The target is a SpoVT-AbrB domain-containing protein from a Planctomycetota bacterium.

Target sequence: MLSTHRLSPKNQVTIPRGRALAGSAEVSHLRGLPLMLAKPGTSERFPYVMLLTEPEMQRREQAILNDAGFTGEQKLQAITLLNGRAANMAMDAQNRIVLAQNLIEHLKLSERDVFFVDTNTALQAWNPEHYKRWAGLDEVQPPAIDLDRFLAI

The starting design is an 81-residue minibinder: GLSEEEQEKVVQKLIEKTGVSEELARDITEDVSEEVPDDSTAEILQFLFDKLSSEFYEDITATLKLIFNFIDIYKEVKAEQ

Folding the sequences together gives this model.
């Protein structure tokens, strides 16, 4: 599912409840992790945010904690890093959050539109212009993607 | 920072331990040497997480493994001084 939502003057945005958030009517918070994504076949990188429910955040933390390739000290450092970087944003009964300021800055949301991509286990938030460049939608010969799905946002 | 001799040691050890390309190993090592001059492992961790989170599309665990292997090698090479 792909959708563009507008950030209110109070930095509030409605979260689409696609597959990534399906399975809990009691979701009360989202964790927002600022990340970068490389355009395939290039070194060009674009900022995005991974939005996770608390169970999905905990699942990723457990994957680290259960990995025999990390020492106990490394596990602590990794968990501390992830939790220190991840925003915690309350979600109300209308599926709205106040997007954390550090995430707004990371995404460079001067135009106040937020583009959401549902990856089944996580929701991604993007600056729409960064997503267009990452996906190659601004190229002379656009990539072989289902453009009807992207344009129906 | 790392001297040129130290950088070469780190690069070779990183390739041997992790199997990453020589290009990636040099890129990581050169950038850390330039951007984290005081050998702070906490700053190396944060710098490399920001740099490398995109290299392993949504695979945070693999990214962290590479970073921690680099930090271990960095400390080993600095301790040889």
């Amino acid at each position: 599912m792909l959708s563009t939502h507008r950030l209110s003057p109070k930095n509030q945005v409605t979260i689409p409840r696609g597959r990534a958030l399906a399975g809990s009517a009691e979701v009360s918070h989202l964790r927002g992790l600022p990340l970068m994504l490389a355009k395939p076949g290039t070194s060009e990188r674009f900022p995005y945010v991974m939005l996770l429910t608390e169970p999905e955040m905990q699942r990723r933390e457990q994957a680290i904690l259960n990995d025999a390739g990390f020492t106990g000290e490394q596990k602590l450092q990794a968990i501390t890093l992830l939790n220190g970087r991840a925003a915690n944003m309350a979600m109300d009964a209308q599926n709205r959050i106040v997007l954390a300021q550090n995430l707004i800055e990371h995404l460079k949301l001067s135009e106040r539109d937020v583009f959401f991509v549902d990856t089944n286990t996580a929701l991604q938030a993007w600056n729409p212009e960064h997503y267009k460049r990452w996906a190659g939608l601004d190229e002379v010969q656009p990539p072989a993607i289902d453009l009807d799905r992207f344009l129906a946002i | 920072g790392l001297s040129e001799e130290e950088q070469e040691k780190v690069v070779q050890k990183l390739i041997e331990k992790t199997g990453v390309s020589e290009e990636l190993a040099r890129d990581i090592t050169e950038d850390v040497s330039e951007e984290v001059p005081d050998d702070s492992t906490a700053e190396i961790l944060q710098f490399l997480f920001d740099k490398l989170s995109s290299e392993f599309y949504e695979d945070i665990t693999a990214t962290l493994k590479l970073i921690f292997n680099f930090i271990d090698i960095y400390k080993e090479v600095k301790a040889e001084q």

The binder rests on the target through its third and fourth helices and the loop between them. On helix 3, L45 and F49 lie against target L81, with F49 also reaching target L35, L82 and R85, and D50 forms a salt bridge with that arginine. In the loop, S54 pairs its backbone with target M36. On helix 4, T61, L64, K65 and F68 gather around target F70.

Every structure and binding change here is a computed prediction, unconfirmed by measurement. Each mutant carries one or more edits to the template, meaning the best binder so far.

Problem: Explain how E55V with I60F changes binding to the target.

Solution: It is predicted to boost binding, and this mutant becomes the template. At the start of helix 4, I60 touches only target L82, whereas F60 also reaches target L33, M50 and R60. The larger ring plausibly fills a mostly hydrophobic patch. Loop position 55 has no steady contact before or after, though its contribution cannot be separated.

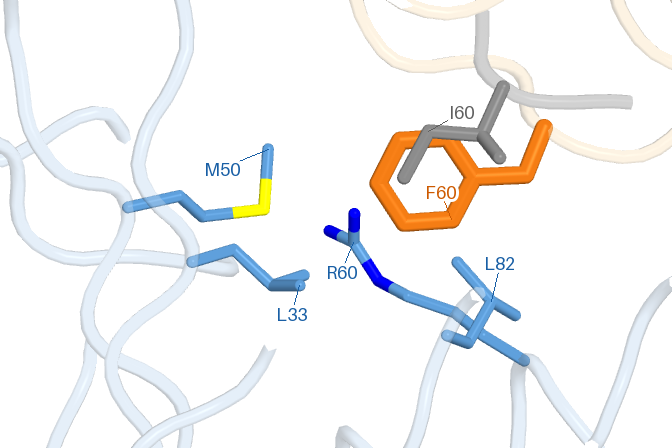
Binder edit I60F beside target L33, M50, R60 and L82, with the old side chain gray, the new one orange and target residues blue. These views use one predicted model apiece and draw its polar contacts as dashes; the discussion ignores those that don't recur across predictions.

Problem: Classify the effect of K51V on binding as increased, decreased or unchanged.

Solution: Essentially unchanged, as modelled, so the template stays. At the end of helix 3, lysine and valine both only graze target R45. Binder D50 loses its backbone hydrogen bond to that arginine, at no evident cost.

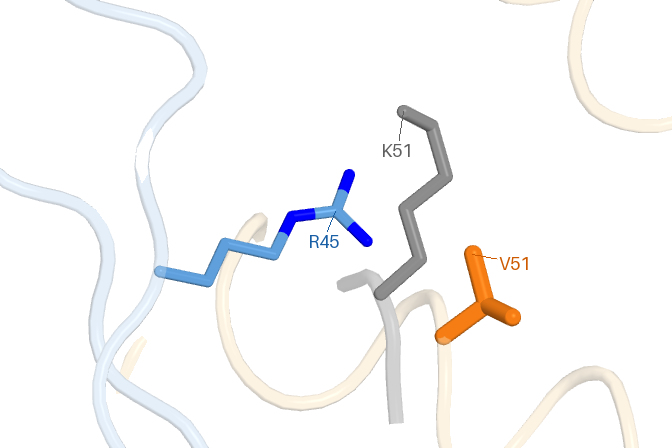
Binder edit K51V near target R45.

Problem: What is your best estimate of whether L45Q with K51P strengthens, weakens or preserves binding?

Solution: It weakens it greatly, by this estimate. Q45 still lies on target L81, but brings a polar amide to a hydrophobic contact. P51 only brushes target R45, and proline may distort the end of helix 3. Binder D50 loses its backbone bond to target R45, and new contacts with target M36 and A38 do not compensate. Either edit could be responsible.

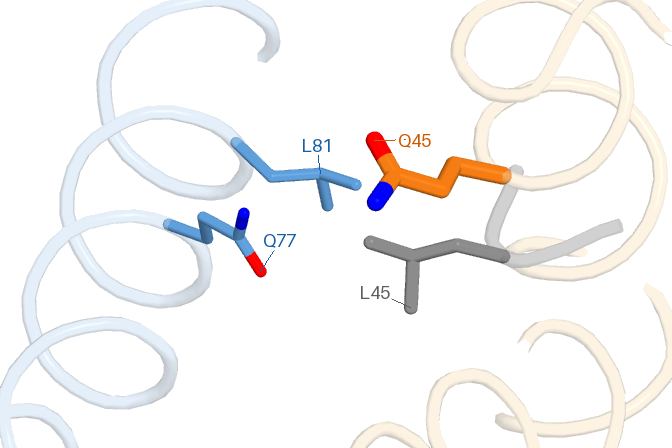
Binder edit L45Q beside target Q77 and L81.

Problem: Relative to the template, would E6Q, Q46D and S54G together be expected to raise or lower binding?

Solution: Raise it, most likely, and all three carry forward. On helix 3, D46 keeps the glutamine's contact with target L81 and adds a salt bridge and a backbone hydrogen bond to target R85, a natural partner for a carboxylate. G54 gives up serine's packing on target L37, while neighboring binder S53 settles against target M36, perhaps because glycine frees the loop. Position 6 lies away from the interface. No edit can be credited alone.

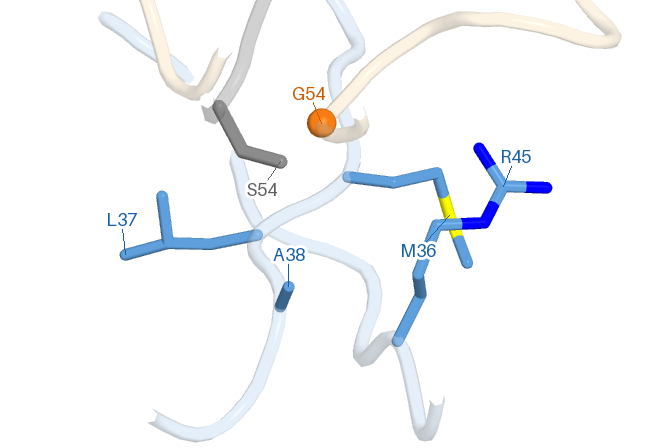
Binder edit S54G beside target M36, L37, A38 and R45.

Problem: Is the mutant with D46S and F60D an improvement over the template?

Solution: No, it is a predicted step backward. S46 still hydrogen-bonds to target R85 but loses the salt bridge and the contact with target L81. D60 gains a salt bridge to target R60 while abandoning target L33, L35, M50 and L82. Binder S53 also stops packing on target M36. The new charge pair apparently cannot repay these losses.

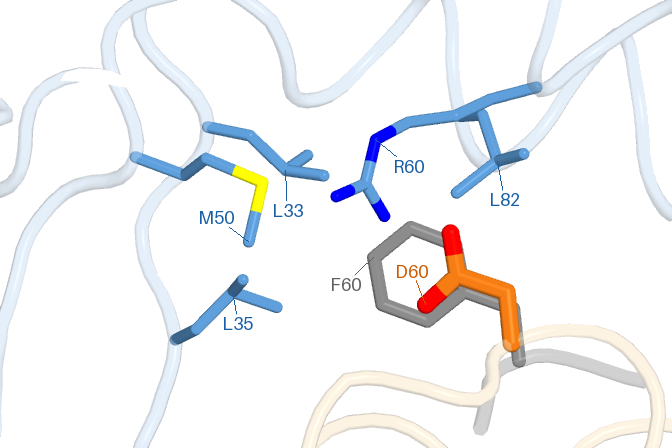
Binder edit F60D among target L33, L35, M50, R60 and L82.

Problem: L64K: keep or toss, binding-wise?

Solution: Toss; predicted binding worsens sharply. In the template, L64 on helix 4 nestles among target I64, F70 and A78. With lysine, the binder cannot be placed on the target with any confidence. The likely reason is the cost of burying a charge among nonpolar side chains.

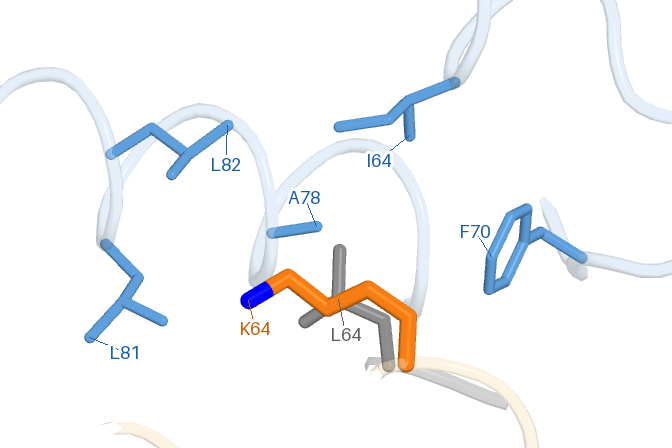
Binder edit L64K, laid onto the template's pose, among target I64, F70, A78, L81 and L82.

Problem: Briefly, how does S53D with F68L change binding?

Solution: It erodes predicted binding severely. In the template, loop residue S53 hydrogen-bonds to the backbone of target M36, and F68 on helix 4 covers target F70, Q74 and Q77. The mutant has no reliable modelled arrangement, so its contacts are unknown. Aspartate may be unable to replace serine's hydroxyl, or leucine may cover too little surface.

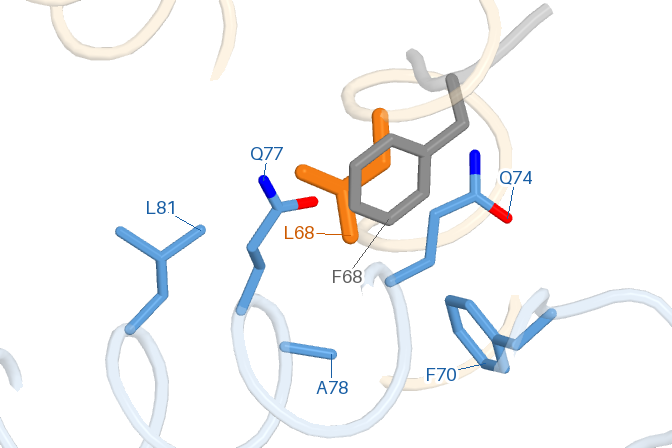
Binder edit F68L beside target F70, Q74, Q77, A78 and L81.

Problem: Classify the combined effect of F49I, K51Q and Y57K on binding.

Solution: Decreased, according to the prediction. I49 keeps target L81 and L82 but loses the ring's contact with target R85, and binder D46 loses its backbone bond there. In the loop, Y57 rests on target L37, whereas K57 hardly meets the target. Q51 packs and hydrogen-bonds against target R45, but losing both aromatic rings may outweigh that.

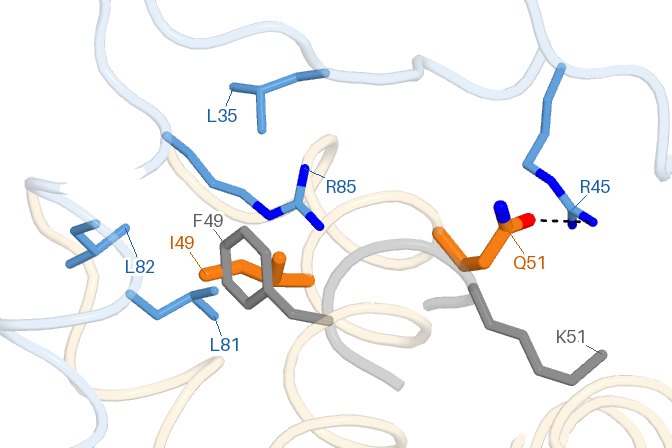
Binder edits F49I and K51Q with target L35, R45, L81, L82 and R85.

Problem: Would you estimate that I15L, E34D and K65R together strengthen, weaken or preserve binding?

Solution: They preserve it, by this estimate, and the template stands. Positions 15 and 34, on the first two helices, have no steady target contact. On helix 4, R65 repeats lysine's salt bridge to target D67 and its packing on target F70. Either long, positive side chain seems to serve.

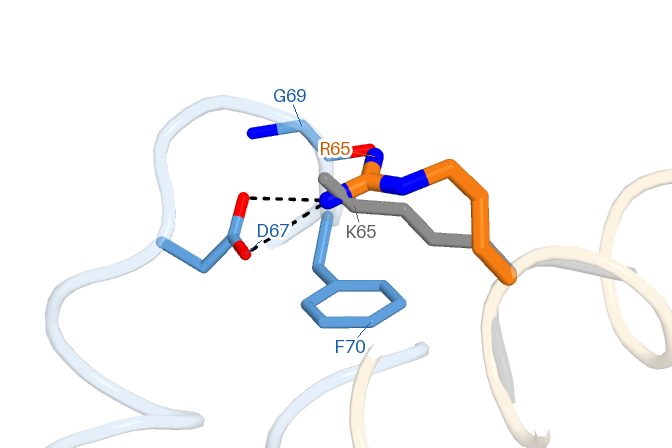
Binder edit K65R beside target D67, G69 and F70.

Problem: Would V11T, T41A and D46E together be expected to raise or lower binding?

Solution: Lower it, most likely. E46 keeps the negative charge and still touches target L81, yet loses both the salt bridge and the backbone bond to target R85. The extra methylene may misplace the carboxylate. A41 drops a faint contact with target Q77, and T11, away from the interface, could affect the binder's own fold.

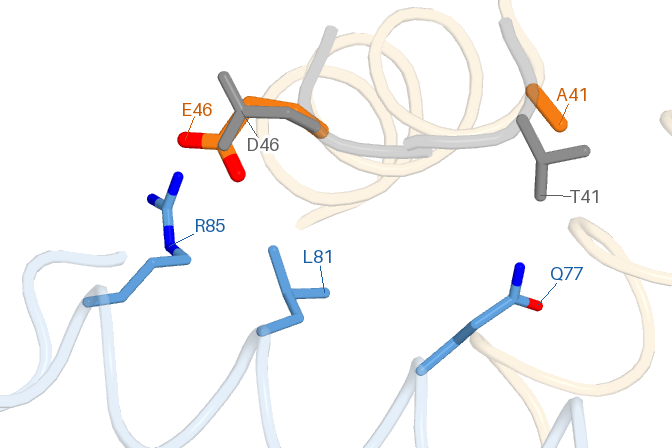
Binder edits D46E and T41A near target Q77, L81 and R85.

Problem: Does Y57L with F60N improve on the template?

Solution: No, the prediction makes it a step backward. L57 only skims target L37, where tyrosine packs. N60 holds none of phenylalanine's contacts with target L33, L35, M50 and L82. As with aspartate, a small polar residue seems ill suited to this patch, although both mutants include another edit.

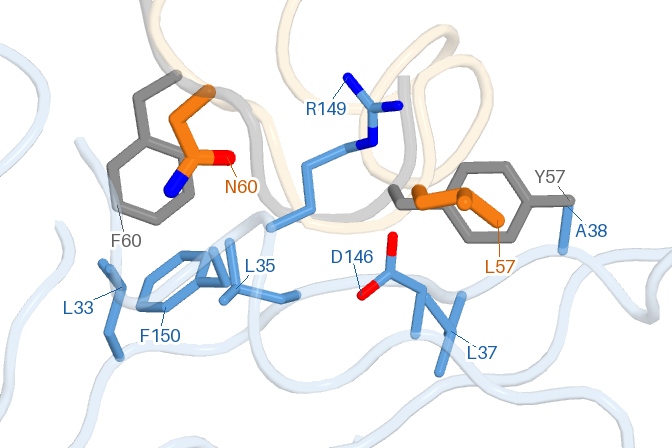
Binder edits F60N and Y57L with nearby target residues, including L33, L35, L37 and A38.

Problem: K51F with F68Y: keep or toss?

Solution: Toss; modelled binding worsens. F51 leans on target R45 in place of a backbone hydrogen bond. Y68 stays on target F70 and Q74 and adds hydrogen bonds to target Q77 and the Q74 backbone. Meanwhile, binder S53 loses its hydrogen bond and packing with target M36. The loosened loop may cost more than the hydroxyl gains.

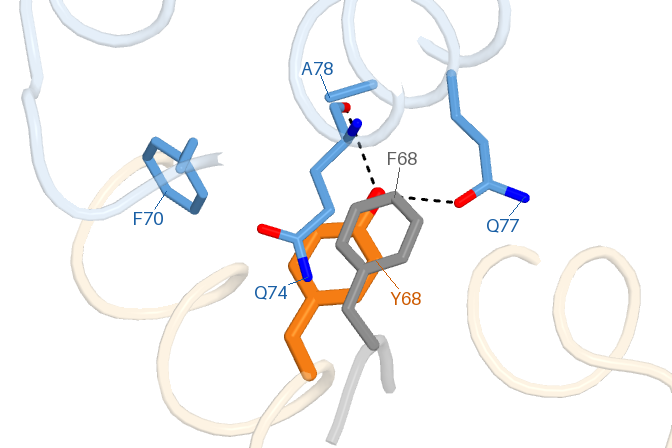
Binder edit F68Y beside target F70, Q74, Q77 and A78.

Problem: Explain how T61I changes binding.

Solution: It boosts predicted binding, and this mutant becomes the template. On helix 4, T61 touches target F70, while I61 reaches both F70 and target I64. Isoleucine keeps threonine's branched shape but replaces the hydroxyl with hydrocarbon, which probably suits these nonpolar neighbors. Binder G54 also gains a backbone-to-backbone hydrogen bond with target A38.

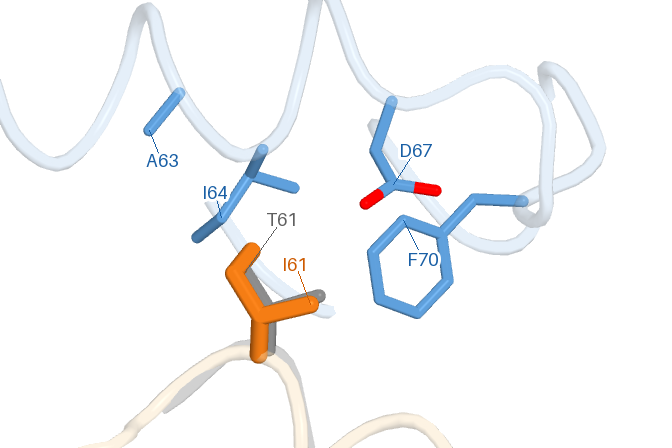
Binder edit T61I beside target A63, I64, D67 and F70.

Problem: Is binding increased, decreased or unchanged by D50E with E58G?

Solution: Decreased, as computed. E50 keeps the salt bridge to target R85 and touches target M36, but loses the backbone bond to target R45. Glycine removes E58's hydrogen bonds to target Y48 and Q124 and its packing on target Y48 and M50. Binder S53 and G54 shed contacts too, and binder K51 comes near the like-charged target R45. The loop appears less well anchored.

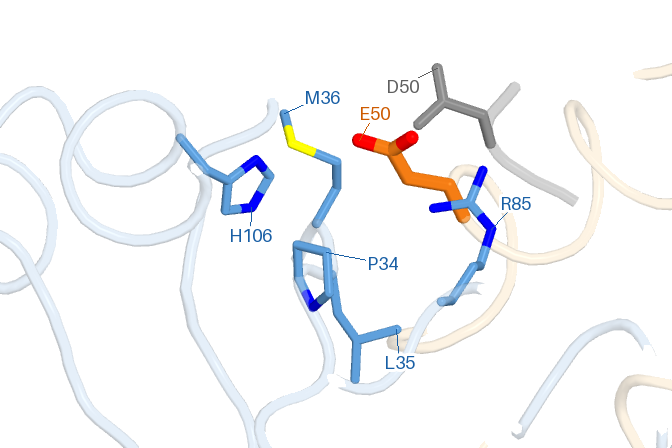
Binder edit D50E near target P34, L35, M36, R85 and H106.

Problem: What is your best estimate for the effect of D31N, D50E and Y74E on binding?

Solution: They weaken it, by this estimate. E50 again keeps target R85 while the backbone bonds from binder position 50 to target R45 and from binder G54 to target A38 disappear. This repetition casts suspicion on the longer acid. Positions 31 and 74 have no steady target contact, but could act through the fold.

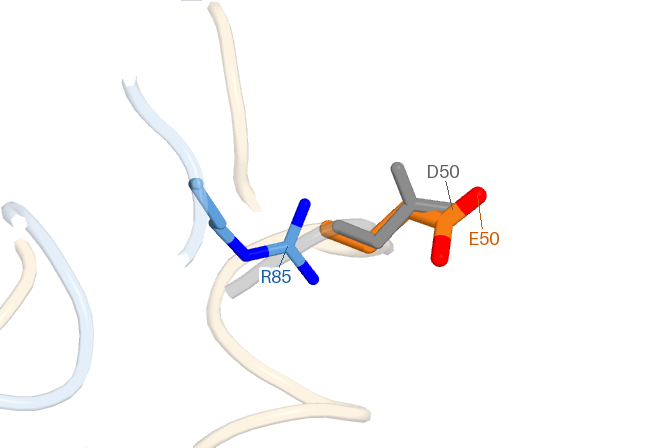
Binder edit D50E beside target R85.

Problem: Relative to the present template, would K51V be expected to raise or lower binding?

Solution: Lower it, most likely. V51 retains the backbone hydrogen bond to target R45, but binder G54 loses its bond with target A38. The local contacts do not explain this well. The same edit was neutral on an earlier template that lacked the A38 bond, so its cost may depend on how the loop sits.

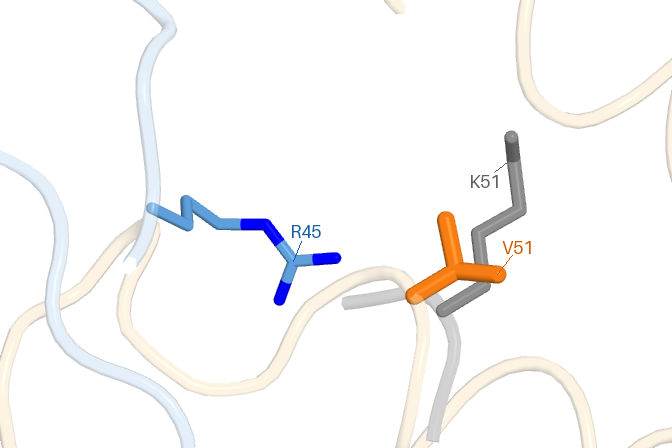
Binder edit K51V near target R45.

Problem: Is the V55I mutant an improvement over the template?

Solution: No, it is predicted to be on par, and the template stays. Both loop side chains make only glancing contact with target R45, so the extra carbon seems to have little to do.

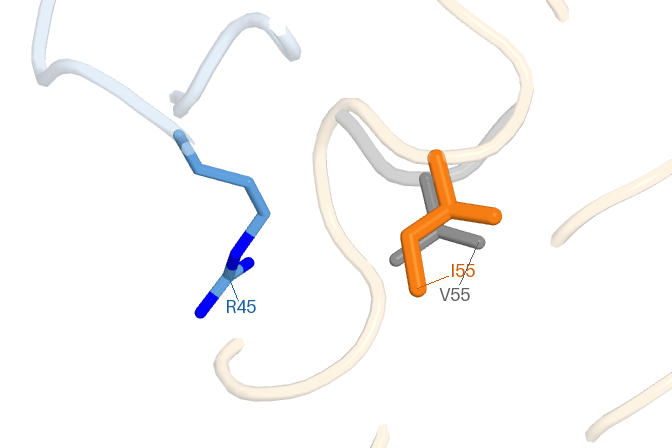
Binder edit V55I near target R45.

The best design overall carries E6Q, Q46D, S54G, E55V, I60F and T61I. It is predicted to bind far better than the start, with a confidently modelled interface.

Final sequence: GLSEEQQEKVVQKLIEKTGVSEELARDITEDVSEEVPDDSTAEILDFLFDKLSGVFYEDFIATLKLIFNFIDIYKEVKAEQ

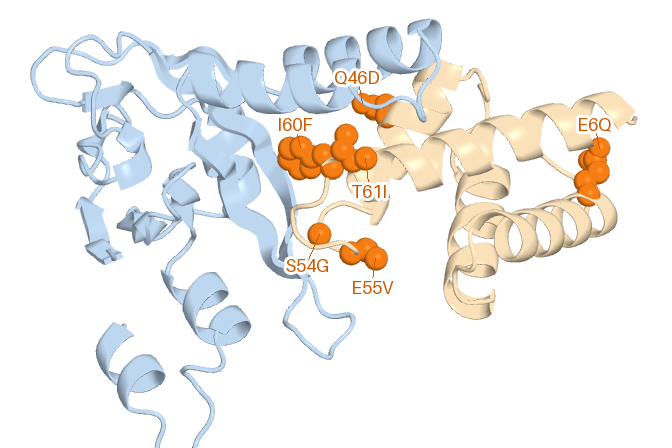
The whole final complex, with the target pale blue, the binder pale orange and side chains that differ from the start as orange spheres.

For this target, the predictions favor a hydrophobic center with well-placed polar partners around it. The clearest evidence comes from single edits on helix 4, which support isoleucine at binder position 61 and leucine at 64, against target I64 and F70. Combined edits suggest keeping F60 on target L33, L35 and M50, F68 on target F70, and L45 and F49 on target L81.

Around that center, the predictions favor short acids at binder positions 46 and 50 for target R85, and lysine or arginine at 65 for target D67. The loop fares best with S53 and G54 bonded to the target's M36 to A38 strand, Y57 lying on it, and E58 reaching target Y48 and Q124. Lysine is the safer choice at binder position 51.

The predictions argue against charged or polar residues in the hydrophobic patches, against shrinking the aromatic side chains or lengthening the aspartates, and against gaining a hydrogen bond or salt bridge at the expense of packing or the loop's hold.